# A nanobody against the helix and strand surface of a DUF4440 protein

The chosen site on this DUF4440 domain-containing protein from Alphaproteobacteria posed a problem of mixed chemistry. A helix and neighbouring strands displayed aromatic and aliphatic side chains among lysines and amides, so a binder had to cover nonpolar surface without leaving polar groups unpaired. Nothing here was measured in an experiment: all structures and binding effects were computational predictions.

Target sequence: MKIKNFFSQIIILLILLSPVKSTTLSEFEITKQLIWNKEIKIYKSRAESGLNYYINNTSQNYIGWPPGLEKPMGYDQLKLNQTKITFPNSEKIQLFFDNIVIEDNTAIIYYHTHRTVLPNGNKVNQRYHICHVWSKNKKNEWKLLGAMGRLVNSS

Starting nanobody: QVQLVESGGGSVQAGGSLRLSCAASGTLSRIQSMGWFRQAPGKEREGVAALITGDGSTYYADSVKGRFTVSLDNAKNTVYLQMNSLKPEDTALYYCAARNPVSINDISPDYVKYWGQGTQVTVSA

Computed backbone of the complex, before any changes:
Amino acid sequence: MKIKNFFSQIIILLILLSPVKSTTLSEFEITKQLIWNKEIKIYKSRAESGLNYYINNTSQNYIGWPPGLEKPMGYDQLKLNQTKITFPNSEKIQLFFDNIVIEDNTAIIYYHTHRTVLPNGNKVNQRYHICHVWSKNKKNEWKLLGAMGRLVNSS
Amino acid sequence: QVQLVESGGGSVQAGGSLRLSCAASGTLSRIQSMGWFRQAPGKEREGVAALITGDGSTYYADSVKGRFTVSLDNAKNTVYLQMNSLKPEDTALYYCAARNPVSINDISPDYVKYWGQGTQVTVSA
């Protein structure tokens, strides 16, 4: 009986003396959904405006490494790629959320994709594993900072 | 496990309207796309409309664009299909469907994990 009362008093005292911890589960879920919605919109907007949303939500310090490239590419190459994509287009992609890590102003998201129709309308069977690094800037905006993708065998 | 229950089917004359409802229950946390399919007698099941649950984006078959509207009430976990300007060729058994992935610009039955039992829509000339 006294041990239960002692633990109850300690718990109450520790809560009262410590800063009230923000509901991190709610903050985590809000940030997770925000980042995931930005990823969804990157792919969704390709059909209507190509890479404009992607470019506008990417840091000027961005470096990514798409599969098939010998070296990483930066923000200027991403902007140049906008001149090479045709839109509107009929691209079809499935996005599968896998995981996310959020610490301070950094989020690292992992997901995989299955593209079945290319922008030119051709049917394909392309699967990728994606890792994206997002960073929150001083204006409280989440911007893509880093990326790496792995092509997975389609058959 | 997810359960999908459709309602709102019925008979209407051409030019009329119907609103279908799909109440979803169970473990919904992994469902990121929901939508409507239909199957007329002797035909394959075809996609009608779909939405991405996280941001509300919608996709439609060309045959229903401008006439049908899909929407989601997150509080009730219910997906709706408002069908306006109905035509006899809209006659079919309508199914609610749910998928785990976010489906961009794709209303095919691929990756559908859960199906409802269907609700009949009949449009007379």
């Amino acid at each position: 009986m006294k041990i239960k009362n002692f633990f109850s008093q300690i718990i109450i005292l520790l809560i009262l003396l410590s800063p009230v911890k923000s509901t991190t589960l709610s903050e985590f879920e809000i940030t997770k959904q925000l980042i995931w919605n930005k990823e969804i919109k990157i792919y969704k907007s390709r059909a209507e405006s190509g890479l404009n949303y992607y470019i506008n939500n990417t840091s000027q310090n961005y470096i990514g490494w798409p599969p098939g490239l010998e070296k990483p590419m930066g923000y200027d190459q991403l902007k140049l790629n906008q001149t090479k994509i045709t839109f509107p287009n009929s691209e079809k992609i499935q996005l599968f959320f896998d995981n996310i890590v959020i610490e301070d102003n950094t989020a690292i998201i992992y997901y995989h994709t299955h593209r079945t129709v290319l922008p030119n309308g051709n049917k394909v069977n392309q699967r990728y594993h994606i890792c994206h690094v997002w960073s929150k800037n001083k204006k409280n905006e989440w911007k893509l900072l880093g990326a790496m993708g792995r092509l997975v065998n389609s058959s | 496990q997810v359960q999908l229950v459709e309602s709102g089917g019925g008979s209407v004359q051409a030019g009329g309207s119907l609103r279908l409802s799909c109440a979803a229950s169970g473990t919904l946390s992994r469902i990121q796309s929901m939508g409507w399919f239909r199957q007329a007698p002797g035909k394959e099941r075809e996609g009608v409309a779909a939405l991405i649950t996280g941001d509300g984006s919608t996709y439609y078959a060309d045959s229903v664009k401008g006439r049908f509207t899909v929407s989601l009430d997150n509080a009730k976990n219910t997906v709706y299909l408002q069908m306006n300007s109905l035509k006899p060729e809209d006659t079919a058994l309508y199914y609610c469907a749910a998928r785990n992935p976010v489906s961009i610009n794709d209303i095919s039955p691929d990756y559908v994990k859960y199906w409802g039992q269907g609700t009949q829509v009949t449009v007379s000339a």

Residues are numbered sequentially along each chain, without an antibody numbering scheme. Initially, the nanobody's CDR1 and CDR2 met the target helix around W36, I40 and K44, while CDR3 lay along the target strand from K92 to F96. A script chose the replacements, and each variant was compared with the baseline, the best design up to that point.

## CDR3 along the strand and CDR2 beside the helix

I52L in CDR2, together with P101G in CDR3, had a negative predicted effect. I52 had rested against the target's I40, whereas leucine found no lasting partner. P101 had covered the target's Q94 and F96, but glycine only grazed L95 and F96. Losing proline's nonpolar ring and its restraint on the loop may have mattered, although either replacement could have been responsible.

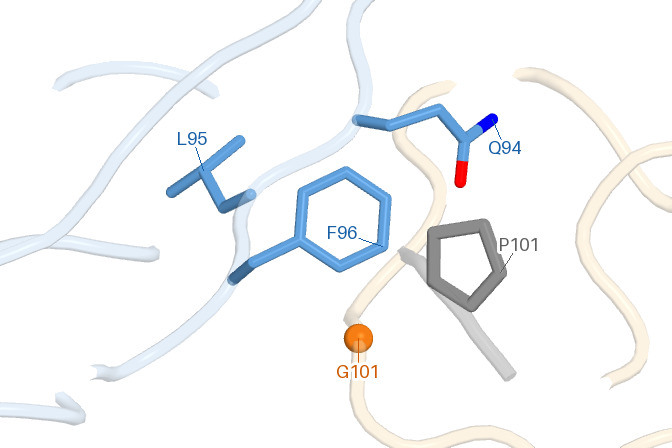
P101G beside target residues Q94, L95 and F96, with the old side chain in gray, the new one in orange and the target in blue. Only one of the repeated predictions is pictured each time, with dashes for its possible hydrogen bonds; the discussion ignores those that don't recur across predictions.

The CDR3 pair V102I and S103N also scored below the baseline. Valine had fitted against the target's W36, I40 and L95. Isoleucine retained the backbone hydrogen bond to L95, but its side chain met only I40. N103 touched the target's Q94 without serine's hydrogen bond. A larger side chain thus did not guarantee more contact.

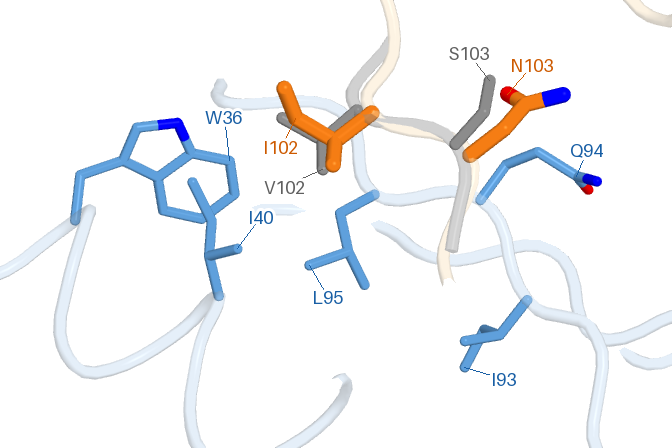
V102I and S103N near target residues W36, I40, I93, Q94 and L95.

S103L alone left predicted affinity essentially unchanged and was not kept. Leucine lay against the target's Q94 where serine had hydrogen bonded, and the binder's Y111 lost its packing with the target's H114. Nonpolar contact apparently could substitute for that hydrogen bond.

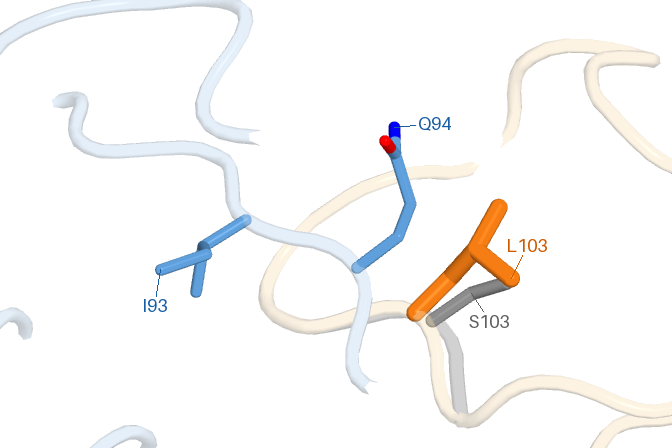
S103L beside target residues I93 and Q94.

With G54L in CDR2 added to S103L, predicted affinity was higher, and both replacements entered the baseline. Glycine had only skimmed the target's Q33 and N37, while leucine settled against N37. L103 behaved as before. Since S103L alone had been neutral, the gain probably came from L54 filling space beside the helix.

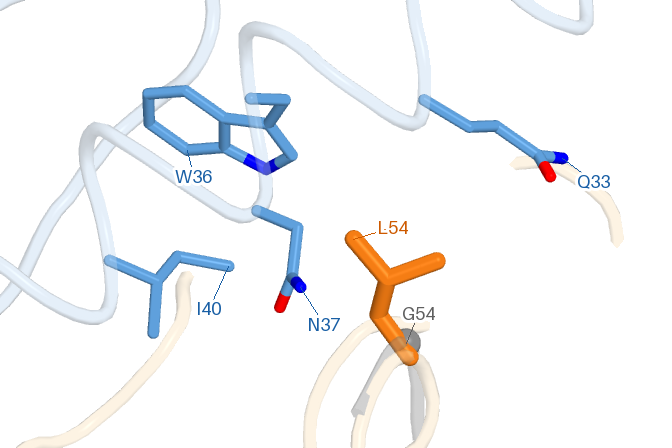
G54L near target residues Q33, W36, N37 and I40.

L103S with I104Y, both in CDR3, scored far below the new baseline. No reliable binding arrangement emerged. I104 had nestled among the target's Y43, K44, I93 and L95, with a backbone hydrogen bond to I93. Serine had already been tolerated at 103, so the likelier cause was a tyrosine too bulky for this recess between helix and strand.

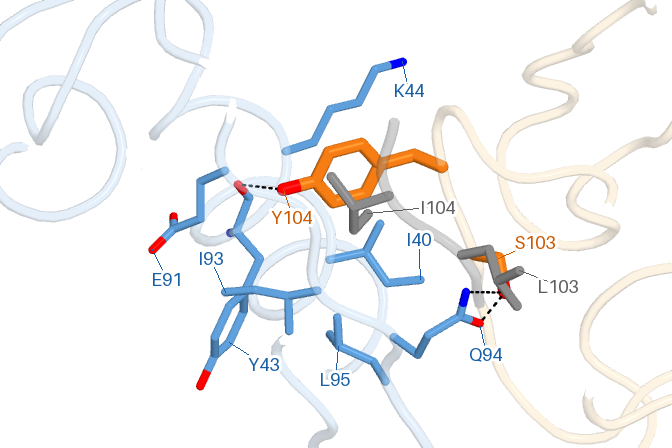
I104Y and L103S with target residues I40, Y43, K44, E91, I93, Q94 and L95.

## The helix face and the adjoining loops

For L54W in CDR2 with D110E in CDR3, the predicted effect was strongly negative. Tryptophan spread across the target's Q33, N37 and I40 and hydrogen bonded to N37. Position 110 remained marginal, brushing the target's H114, T116 and R127 instead of Q94. Elsewhere, the binder's S57 lost packing with target K44, and I104 with target L95. The large ring may have disturbed the fit, though its role was not isolated.

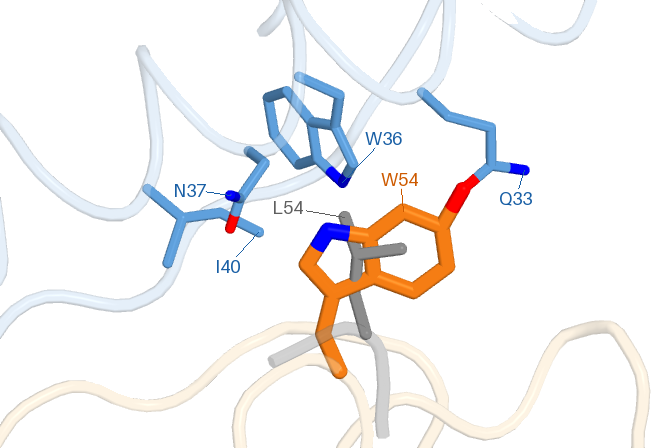
L54W with target residues Q33, W36, N37 and I40.

D55N in CDR2 had a positive predicted effect and was carried forward. Aspartate had formed a salt bridge with the target's K44, while asparagine lay against the target's N37 and hydrogen bonded to it. K44 lost its hydrogen bond to the binder's S57 but gained bonds to N105 and the T58 backbone, and N105 released the target's E91 backbone. The binder's I52 also regained contact with target I40. An amide can both donate and accept hydrogen bonds, and the resulting network apparently outweighed an ion pair.

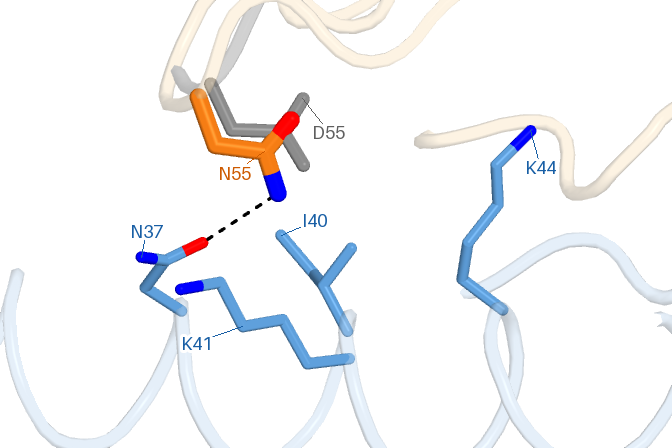
D55N among target residues N37, I40, K41 and K44.

Predicted affinity was much lower with I52S in CDR2 and I104V in CDR3. The complex could not be modelled with confidence. Both replacements shortened side chains that had met nonpolar target surface, I52 at I40 and I104 in its recess. Lost hydrophobic contact was a plausible cause, but the two contributions could not be separated.

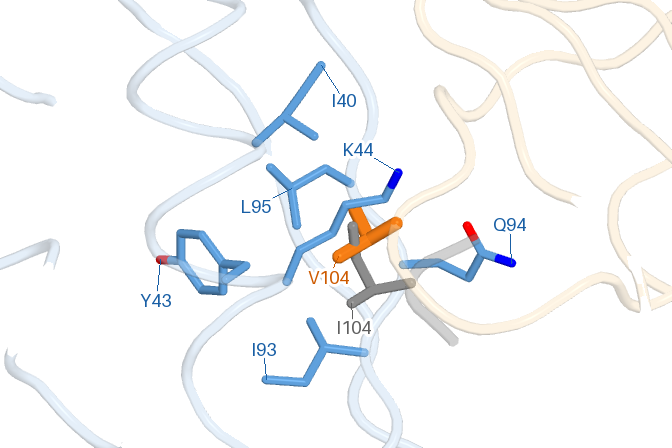
I104V with target residues I40, Y43, K44, I93, Q94 and L95.

R30D in CDR1 scored level with the baseline and was set aside. Neither side chain made sustained contact with the target, which may explain why reversing the charge mattered so little. The binder's Y59 gained a hydrogen bond to target K92, while N55 lost packing with target N37.

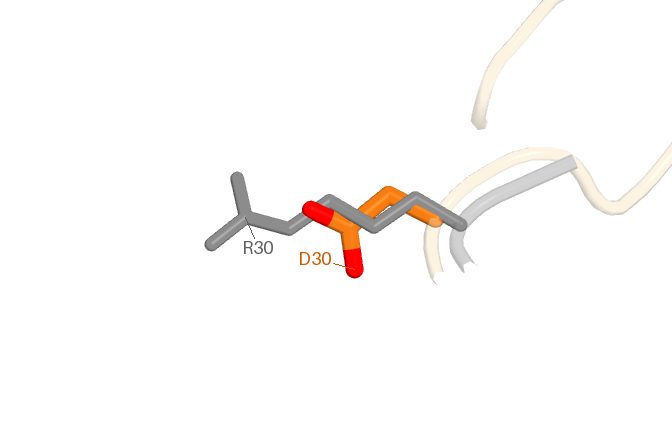
R30D, with no target residue close enough to be drawn.

Combining L54V in CDR2 with L103R in CDR3 gave a large negative predicted effect. In this baseline, L54 covered the target's Q33, W36 and N37, but the shorter valine scarcely reached Q33 and I40. Arginine still lay against the target's Q94. Hydrogen bonds from the binder's T58 to K44 and D106 to Q94 disappeared. Reduced helix coverage, or a new positive charge near the target's lysines, could have contributed.

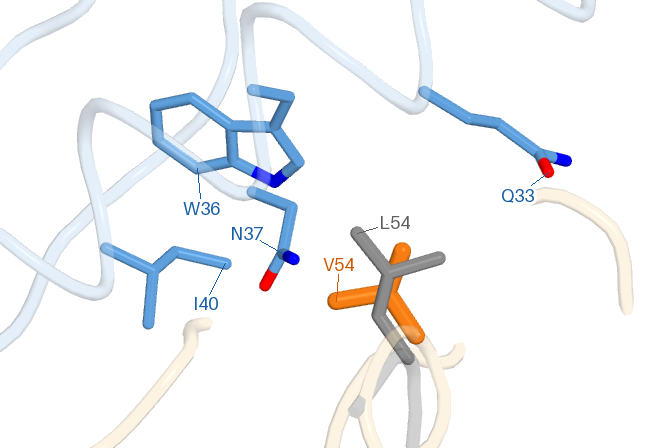
L54V near target residues Q33, W36, N37 and I40.

## Loop residues at and behind the interface

The variant carrying R99S and N100T in CDR3 scored above the baseline and replaced it. Neither position held a persistent target contact before or after. However, the binder's Y59 gained a hydrogen bond to target K92, and Y111 recovered its packing with target H114. The pair may have altered how CDR3 was presented, but direct contacts did not explain the gain.

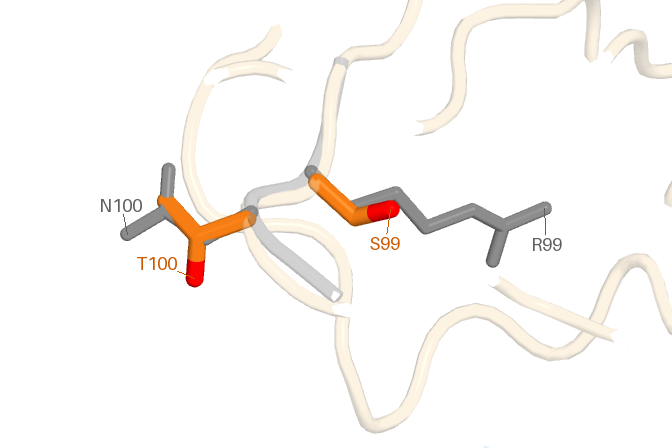
R99S and N100T, with no target residue near enough to be shown.

L28T in CDR1 with N55D in CDR2 lowered predicted affinity. Position 28 stayed out of steady contact. The restored aspartate gave up the hydrogen bond to the target's N37 and only grazed N37 and K41, without recovering its K44 salt bridge. This agreed with the earlier preference for asparagine.

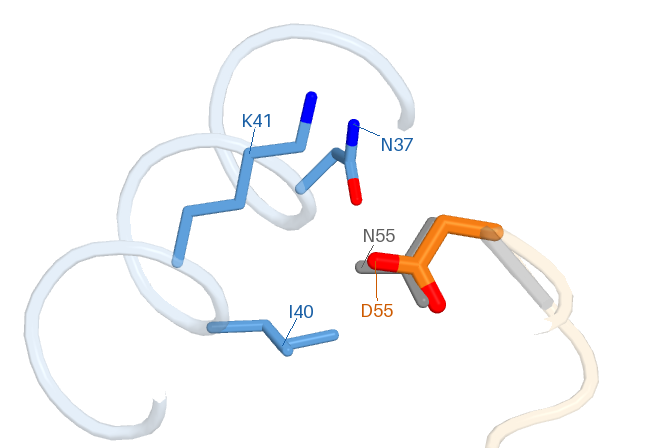
N55D beside target residues N37, I40 and K41.

The predicted effect of I52M in CDR2 was negative. Methionine still met the target's I40, but the binder's Y59 lost its hydrogen bond to target K92. Isoleucine's stiffer, β-branched shape may have supported the loop better, since hydrophobicity alone was evidently insufficient.

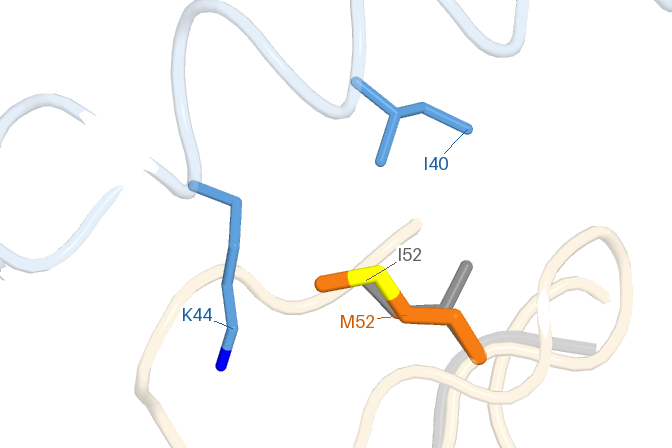
I52M near target residues I40 and K44.

## The polar surface around the target's K92 and Q94

P101G with D106R, both in CDR3, scored far below the baseline. Glycine again surrendered proline's close contact with the target's F96. Arginine lay against the target's K92 and Q94 but lacked aspartate's hydrogen bond to Q94, and the binder's T58 and Y59 lost their bonds to the target's lysines. Repulsion from K92 and a looser loop were both plausible explanations.

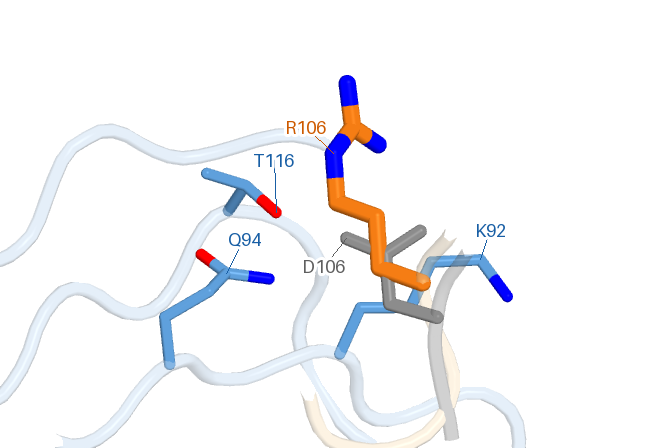
D106R with target residues K92, Q94 and T116.

Y59I in CDR2 with N105D in CDR3 had a neutral predicted effect, so the baseline stayed. Isoleucine lost tyrosine's hydrogen bond to the target's K92. D105 gave up asparagine's bond to target K44 but engaged K92, I93 and Q94. The binder's I104 exchanged its backbone bond to I93 for bonds to K44 and Q94, while L103 and D106 lost interactions with Q94. These gains and losses appeared to cancel.

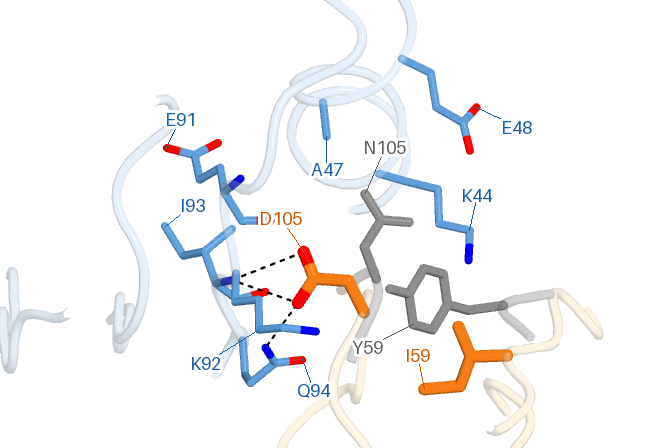
N105D and Y59I with target residues K44, A47, E48, E91, K92, I93 and Q94.

Y59P in CDR2 and D106V in CDR3 gave much lower predicted affinity. Proline lost contact with the target, and valine touched the target's K92 and Q94 without a side chain able to hydrogen bond. The nanobody shifted, breaking bonds from its T58 and N105 to target K44 and from N105 to K92. Backbone strain from proline, loss of the carboxylate, or both may have been responsible.

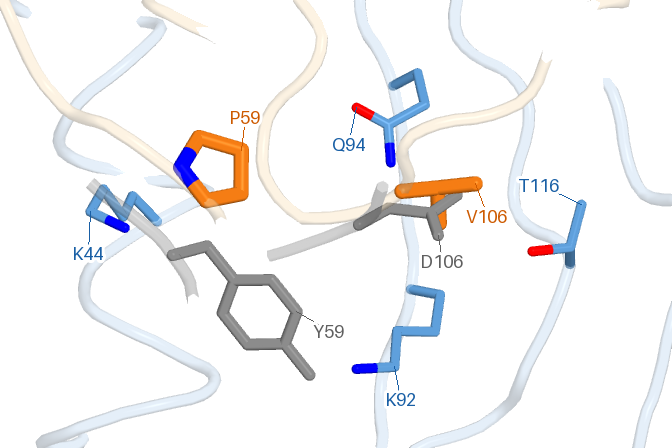
D106V and Y59P near target residues K44, K92, Q94 and T116.

## The assembled interface

The best design carried G54L, D55N, R99S, N100T and S103L. Its predicted affinity was much higher than that of the starting nanobody, and its interface was modelled with confidence.

Final nanobody: QVQLVESGGGSVQAGGSLRLSCAASGTLSRIQSMGWFRQAPGKEREGVAALITLNGSTYYADSVKGRFTVSLDNAKNTVYLQMNSLKPEDTALYYCAASTPVLINDISPDYVKYWGQGTQVTVSA

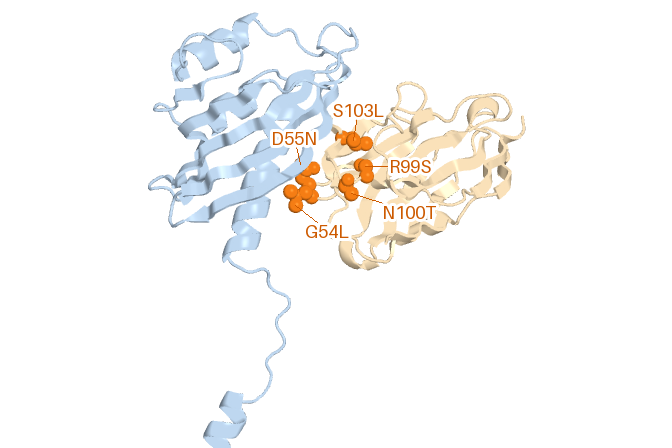
The final complex, with the target in pale blue, the binder in pale orange and side chains that differ from the start as orange spheres.

The predictions favored closely sized nonpolar side chains at the centre: binder I52 and V102 against target I40, P101 against F96, and I104 between helix and strand, with the backbones of V102 and I104 pairing with target L95 and I93. Along the helix, they favored leucine at binder position 54 and a neutral amide at 55, facing target N37. The binder's Q32 and Y111, never varied, hydrogen bonded to target W36 and H114. Binder D106 supplied a carboxylate beside target K92 and Q94, while position 103 accepted serine or leucine, and the S99 and T100 pair was preferred behind the interface.

The predictions argued against methionine at 52 and aspartate at 55. On the less certain evidence of paired replacements, they also discouraged resizing I104 or L54, glycine at 101, and arginine or valine at 106.